A glutamate in one loop of the target, the beta-hydroxyacyl-(acyl-carrier-protein) dehydratase FabA/FabZ from Planctomycetota, has unusual company: two hydrophobic side chains of the starting nanobody rest against it. All structures and binding calls here come from prediction, and none from measurement.

Target sequence: MRWFWIDRFIEFERGRRAVALKCVSMAEEQIDDYCPGNPFMPHSLIIEGLAQTAGLLIGESGGFEARVVLAKVSKAVFHRMAMPGDQLRYTAALQSVSKDGAIANCTSHIGDQLQAEVDLMFAFLDDRFPSGPLFEPAEFVVLCHSFGMYDVGKTETGEPIQLPKFYQDAQTAALATYSEERPKSSVVVEPSATTAGASSSS

Starting nanobody: QVKLEESGGGLVQAGGSLRLSCAASGRTVFFNTNGWFRQTPGKERELVAAIKLIRGKTHYADSVKGRFTISRDNAKSTVYLQMNSLKPEDTAVYYCAAKGGGDESYYWGPGTQVTVSS

This is the structural model for those sequences.
């Protein structure tokens, strides 16, 4: 099972902000965890979705040149519960960037109602790779593509963010393999390892 | 609609110091790479210093290493060039530059004159 707490991006502005959606479904396992018969989306997983939204924004804005990990939740205020049938709209905005990390100001809305306010601090890890290929650009591109970022993404100057050629070539090869009886391995996204905001620290 | 603006240029004696600033007008935007270039008449622009968004990695031209420092404001998308121990050969128009991730071309400011007299 993949560790995804956003469904797709609907807005993505490199170097500035991103907006993602998370639909809450009664079919999700986390809904029953605390109070059978009173289903709700746990606040910790809303923070996780916000961290994935902000982490991908920060990572893409820096060209995925270093691993971006969540270091601290410095503010978390929840105004209302999210329940099955709700659509959470996550907004992450870059507030500051330093040598060691970045701060994102985040909100969650249900319709026009403010649901949560969360400030996140991210750290940049060393150029050295402690756990192998999680820093490969291809893995980040697969995540961004899966979340629809390339359909809506804008560069710092307002031009569409382009899907990298190496991914286009891999996607073409995968589609050709899919139409044959001998499927080949494609990019594998592991359930416990997303690169969005260190929340995937397994 | 981002516009880069330099400030802090001027006339200074050899051995002196200047601090150049580059700010983006309009909304706050964090570029993947910010840099300073300089140009003398009849020559191509040359890179002086660059800084990356992620981890703040820096690069300097050999002619300015140890004398110039590029930095970024933690709370803003403002970039500085601290120029110490200035020499007459540092006289040039200095341009603030920025580019996004994956971009090949820089976005330029209008430039600011730095003149170092002996």
């Amino acid at each position: 099972m993949r560790w995804f707490w956003i469904d797709r991006f609907i807005e993505f502005e490199r170097g500035r902000r991103a907006v993602a959606l998370k639909c809450v479904s009664m079919a999700e396992e986390q809904i029953d965890d605390y109070c059978p018969g009173n289903p709700f989306m746990p606040h910790s997983l809303i923070i996780e979705g916000l961290a994935q939204t902000a982490g991908l924004l920060i990572g893409e804005s820096g060209g995925f040149e270093a691993r971006v990990v969540l270091a601290k939740v410095s503010k978390a205020v929840f105004h209302r519960m999210a329940m099955p049938g709700d659509q959470l709209r996550y907004t992450a905005a870059l507030q500051s960037v330093s040598k060691d990390g970045a701060i994102a100001n985040c909100t969650s809305h249900i319709g026009d109602q403010l649901q949560a306010e969360v400030d996140l601090m991210f750290a940049f890890l060393d150029d050295r790779f402690p756990s192998g290929p999680l820093f490969e650009p291809a893995e980040f591109v697969v995540l961004c593509h899966s979340f629809g970022m390339y359909d809506v993404g804008k560069t710092e100057t307002g031009e569409p963010i382009q899907l990298p050629k190496f991914y286009q070539d891999a996607q073409t090869a995968a589609l050709a393999t899919y139409s044959e009886e001998r499927p080949k391995s494609s990019v594998v996204v592991e359930p416990s390892a997303t690169t969005a905001g260190a929340s995937s620290s397994s | 609609q981002v516009k880069l603006e330099e400030s802090g240029g001027g006339l200074v004696q050899a051995g002196g110091s200047l601090r150049l600033s580059c700010a983006a007008s309009g909304r706050t935007v964090f570029f993947n790479t910010n840099g300073w270039f300089r140009q003398t008449p009849g020559k191509e622009r040359e890179l002086v210093a660059a800084i990356k968004l992620i981890r703040g990695k820096t690069h300097y031209a050999d002619s300015v290493k140890g004398r110039f420092t590029i930095s970024r404001d933690n709370a803003k998308s403002t970039v500085y060039l601290q120029m110490n121990s200035l020499k007459p050969e540092d006289t040039a128009v200095y341009y603030c530059a920025a580019k996004g991730g994956g971009d090949e071309s820089y976005y330029w400011g209008p430039g600011t004159q730095v003149t170092v007299s002996s």

Numbering is sequential along each chain, without an antibody scheme. The glutamate is target E156, met by binder V29 and F31 in CDR1. Between them, binder F30 lies along the target's L94–V97 strand. Binder R27, K52, R55 and D103 form salt bridges with target E13, E65, D127 and R14, respectively. Each candidate makes swaps in the template, the best binder so far, and is compared with it.

## Candidate 1

In our computational screen, F30->L with G100->Y is predicted to weaken binding greatly. Template F30 covers target L94–V97 and makes a backbone hydrogen bond with target G15, while G100 in CDR3 only grazes target R14 and E156. The candidate cannot be placed reliably, and neither swap can be blamed alone.

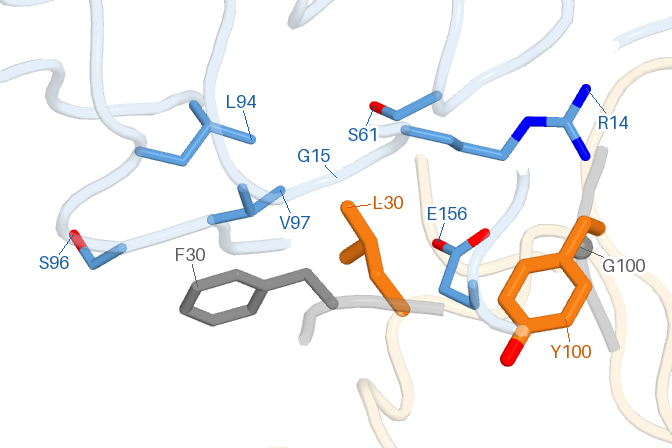
F30->L and G100->Y near target R14, L94, V97 and E156, with old side chains gray, new ones orange and target residues blue. The close-ups each come from a single predicted structure, whose polar contacts are dashed; only those that persist from model to model count as bonds in the text.

## Candidate 2

For F30->N with G100->Y, the computed call is far worse. No dependable pose emerges. A small polar amide is plausibly a poor substitute for a ring against the target strand, but the tyrosine again confounds the comparison.

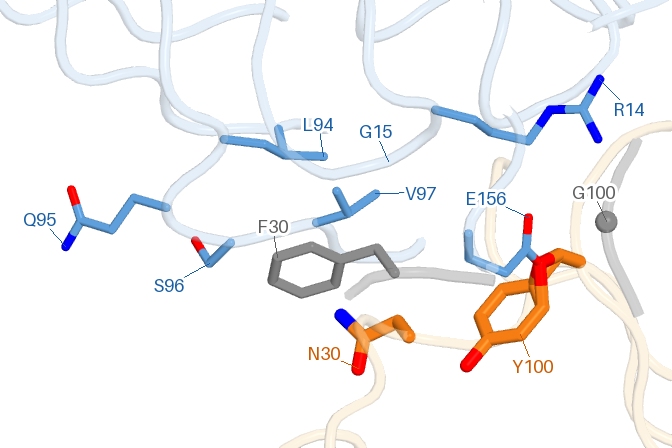
F30->N and G100->Y beside target R14, G15, L94–V97 and E156.

## Candidate 3

With K52->N on the binder, predicted affinity falls far below the template's. This CDR2 lysine forms a salt bridge with target E65, and with the shorter, neutral asparagine the binding mode becomes uncertain. The lost charge may contribute, as may asparagine's own effect on the loop.

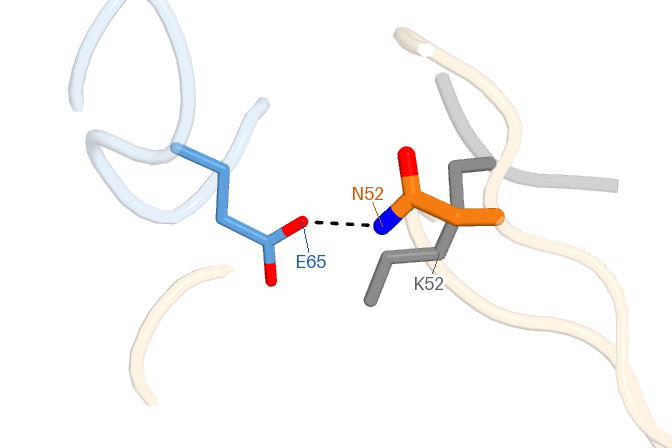
K52->N beside target E65.

## Candidate 4

Per the predictions, G100->V appears neutral, and the template stays. Valine presses against target E156, which glycine only brushes. The pose shifts: binder G102 and Y107 gain hydrogen bonds to target E60 and E156, respectively, while binder F30 loses target G15 and L94. These changes may cancel.

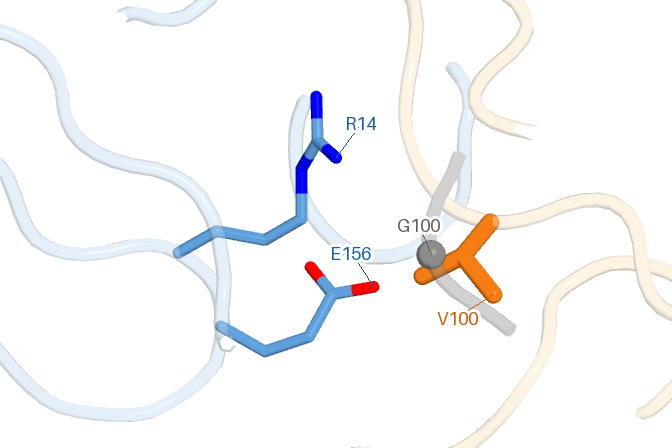
G100->V with target R14 and E156.

## Candidate 5

In our screen, V29->L, T33->R and G100->T are predicted to leave binding about unchanged, and are not kept. Binder R33 adds a salt bridge to target E65, and the new threonine hydrogen-bonds to target E156 and the S61 backbone. However, the pose moves, and binder positions 29 and 31 stop packing against E156. New polar contacts seem to come at the expense of existing CDR1 packing.

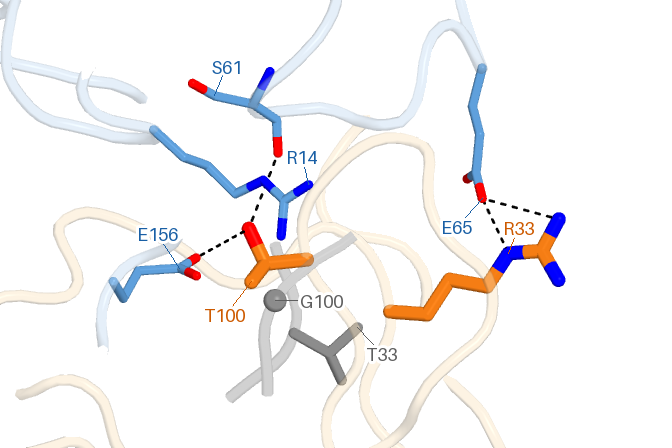
G100->T and T33->R with target R14, S61, E65 and E156.

## Candidate 6

For L53->I, the computed call is better, making this the template. Leucine in CDR2 touches target S61 and V97. Isoleucine contacts target V97 and S98 and forms a backbone hydrogen bond with target K99, while binder framework R72 bonds to the V97 backbone. Branching nearer the main chain may suit this strand.

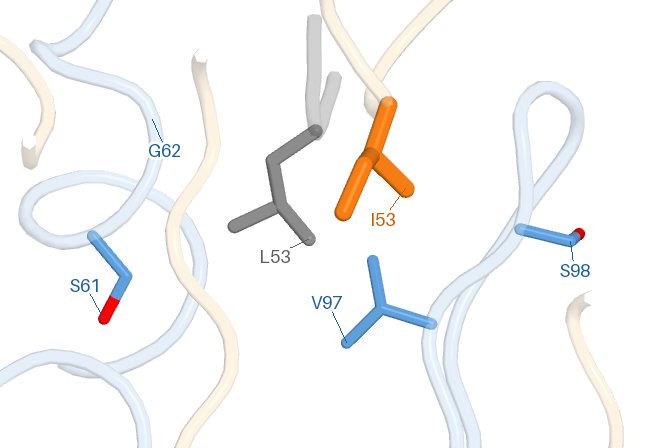
L53->I among target S61, G62, V97 and S98.

## Candidate 7

With R55->S, G101->K and Y107->F, predicted affinity drops steeply. Template R55 bridges to target D127, G101 shares a backbone hydrogen bond with target S61, and Y107 rests on target T157. Lysine may not fit where glycine approaches so closely, but without a trustworthy pose the cause stays open.

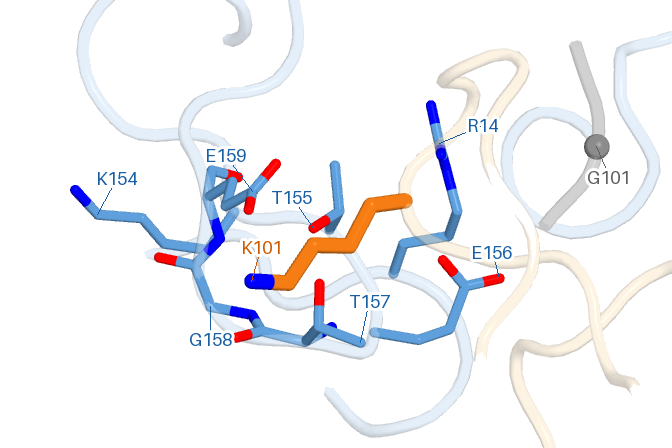
G101->K laid onto the template's pose, near target R14 and K154–E159.

## Candidate 8

Per the predictions, K52->S with R55->G appears to boost binding, and both carry forward. The swaps give up salt bridges to target E65 and D127, and binder R27 loses its bridge to target E13, while binder I54 regains contact with target G62. These contacts do not explain the gain, though they show that the E65 bridge is dispensable in this setting.

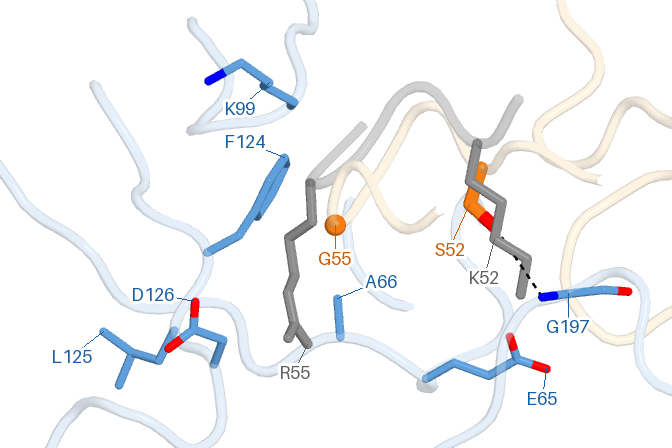
R55->G and K52->S with target E65, A66, K99, F124 and D126.

## Candidate 9

In our screen, N32->F with S105->E is predicted to strengthen binding, and the pair joins the template. Asparagine only skims the surface, whereas phenylalanine, in a shifted pose, packs against target S61 and G62 in a helix and V97 in the strand. Binder position 105 has no lasting contact before or after. The ring spanning helix and strand is therefore the likelier contributor, although it is not tested alone.

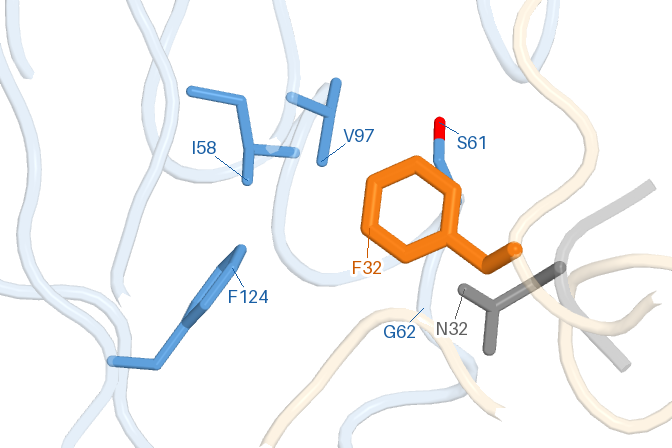
N32->F among target I58, S61, G62, V97 and F124.

## Candidate 10

For F30->V with G100->S, the computed call is far worse, with no reliable placement. Template F30 still spans target L94–V97, and the binder's G100 backbone now bonds to target R14 and E156. Valine may be too short to cover the strand, or serine may disturb CDR3.

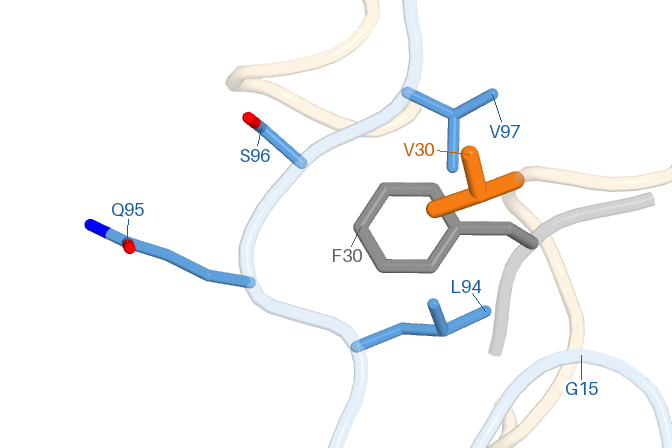
F30->V laid onto the template's pose, beside target G15 and L94–V97.

## Candidate 11

With F31->Y, F32->N and G55->R, modelled affinity decreases sharply. The swaps alter the ring against target E156, remove the ring on target S61, G62 and V97, and replace a glycine whose backbone bonds to target K99. The resulting pose is too uncertain to show which change matters.

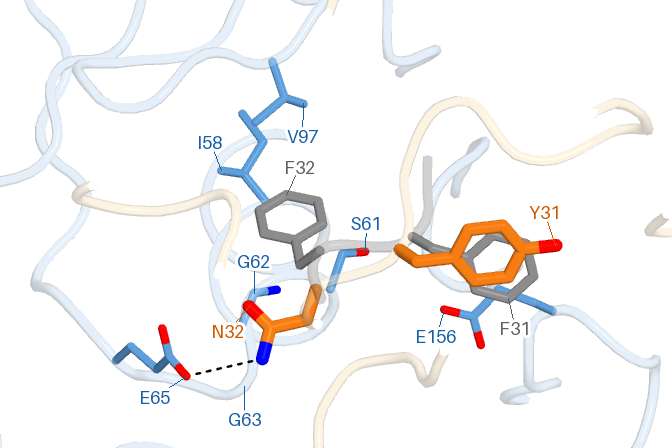
F32->N and F31->Y near target S61, G62, V97 and E156.

## Candidate 12

Per the predictions, S52->K, I53->V and K57->R appear to improve binding, giving a new template. Lysine restores the salt bridge to target E65 that serine lacks. Valine, branched like isoleucine, keeps the contacts with target V97 and S98, and binder framework N74 gains a backbone hydrogen bond with V97. Binder position 57 has no steady contact either way. The bridge and the added strand pairing are both plausible contributors.

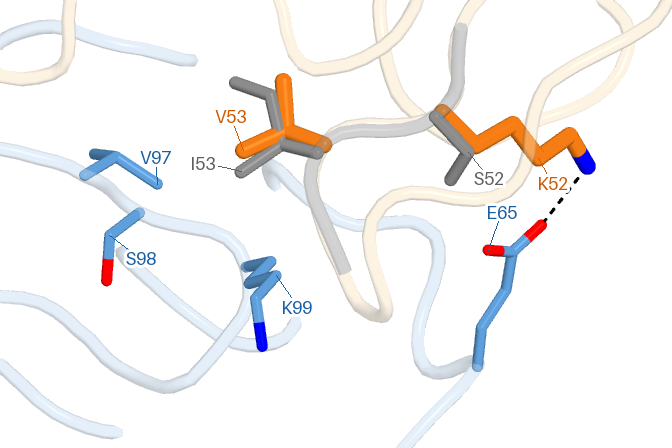
I53->V and S52->K with target E65, V97, S98 and K99.

## Candidate 13

In our screen, K52->D is predicted to weaken binding severely. Aspartate loses both the packing and the salt bridge with target E65, and the backbone bond from binder N74 to target V97 also goes. Repulsion between carboxylates may add a penalty that neutral serine avoids.

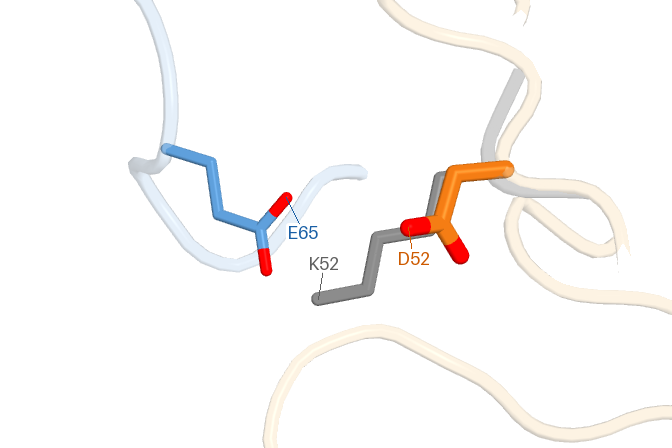
K52->D beside target E65.

## Candidate 14

For V29->L with G56->D, the computed call is far worse, and no pose is convincing. Template V29 sits against target G15 and E156, while G56 lightly touches target K99. Leucine is tolerated in candidate 5, which casts suspicion on the aspartate, although the template and accompanying swaps differ.

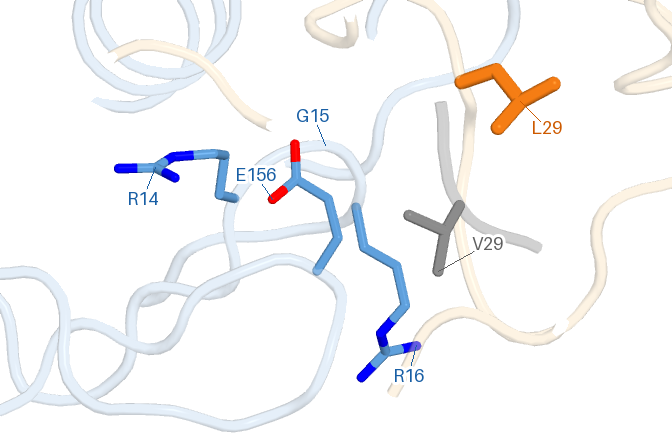
V29->L laid onto the template's pose, near target R14, G15, R16 and E156.

## Candidate 15

With F31->H, K99->T and G100->L on the binder, expected affinity is much lower. All three template residues meet target E156: F31 by packing, binder K99 marginally and G100 through a backbone hydrogen bond. Changing them together may unsettle this patch, but the model offers no firm pose to inspect.

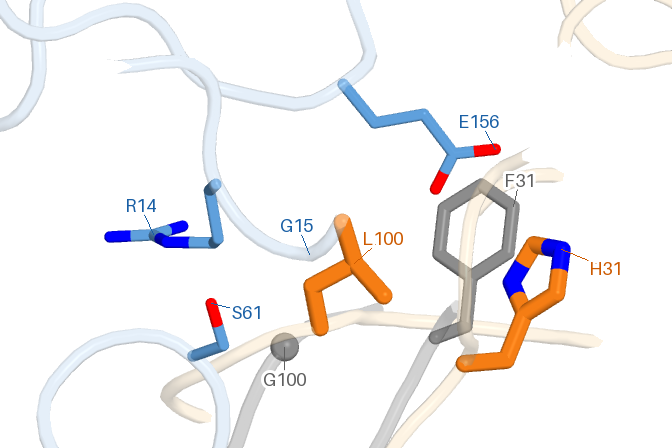
G100->L and F31->H with target R14, G15, S61 and E156.

## Candidate 16

Per the predictions, G100->A with Y107->V appears to compromise binding badly. Alanine keeps the backbone bond to target E156 and adds contact with target R14, and valine still touches target T157. Binder N74 loses its backbone bond to target V97, but other contacts form, so the size of the drop is unexplained.

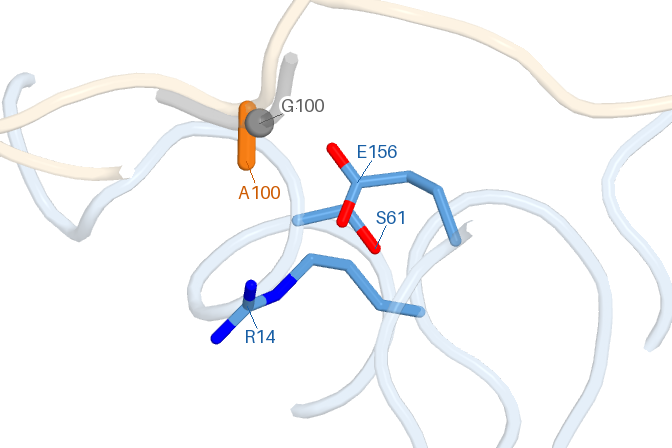
G100->A near target R14, S61 and E156.

## Candidate 17

In our screen, F31->Y is predicted to weaken binding greatly. Both rings lie against target E156, but binder N74 loses its backbone bond and packing with target V97. The added hydroxyl may nudge the binder out of register, though the local contacts do not show how. This swap might also account for much of candidate 11's decline.

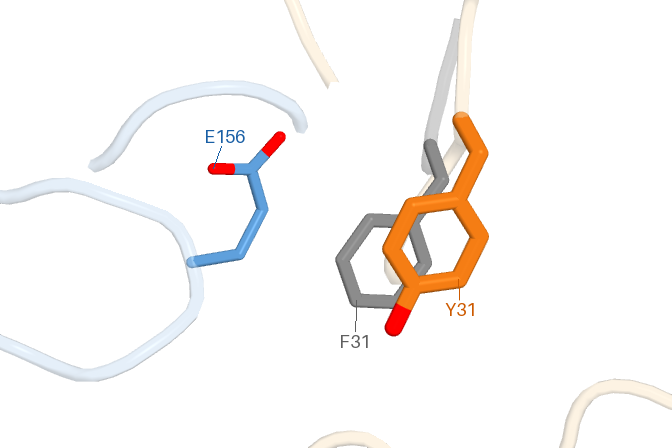
F31->Y beside target E156.

## The resulting design

Candidate 12 is the best overall, with a confidently modelled interface and predicted binding far better than the start's. Its net swaps are N32->F, L53->V, R55->G, K57->R and S105->E.

Final nanobody: QVKLEESGGGLVQAGGSLRLSCAASGRTVFFFTNGWFRQTPGKERELVAAIKVIGGRTHYADSVKGRFTISRDNAKSTVYLQMNSLKPEDTAVYYCAAKGGGDEEYYWGPGTQVTVSS

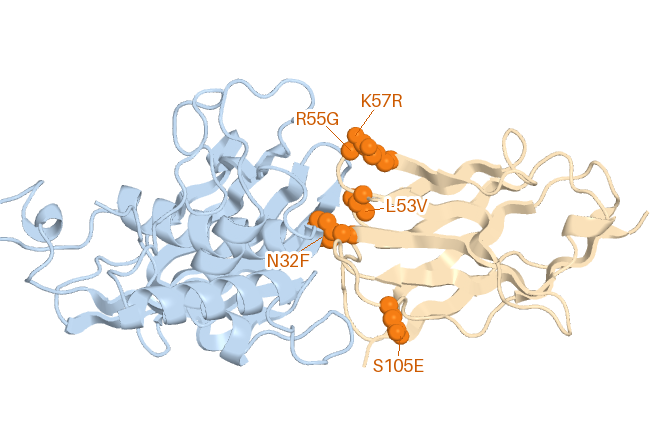
The final complex, with the target pale blue, the binder pale orange and side chains that differ from the start as orange spheres.

## What the target wants

The predictions favor three phenylalanines in CDR1: F30 along target L94–V97, F31 against target E156, and F32 between the target's helix and V97. In CDR2 they favor lysine at 52 facing target E65, a beta-branched hydrophobic residue at 53 on target V97 and S98, and glycine at 55, with the unvaried I54 on target F124. Backbone bonds from binder G55 and N74 to target K99 and V97 complete this edge. Several of these preferences rest on combined swaps.

The clearest things to avoid, each predicted to be costly alone, are tyrosine at binder position 31 and aspartate or asparagine at 52. Replacing F30 also fares badly, though always alongside a swap at 100, where valine and threonine are tolerated early but no candidate improves on glycine. Overall, the predictions favor close hydrophobic packing and backbone pairing around target V97 over simply adding polar contacts.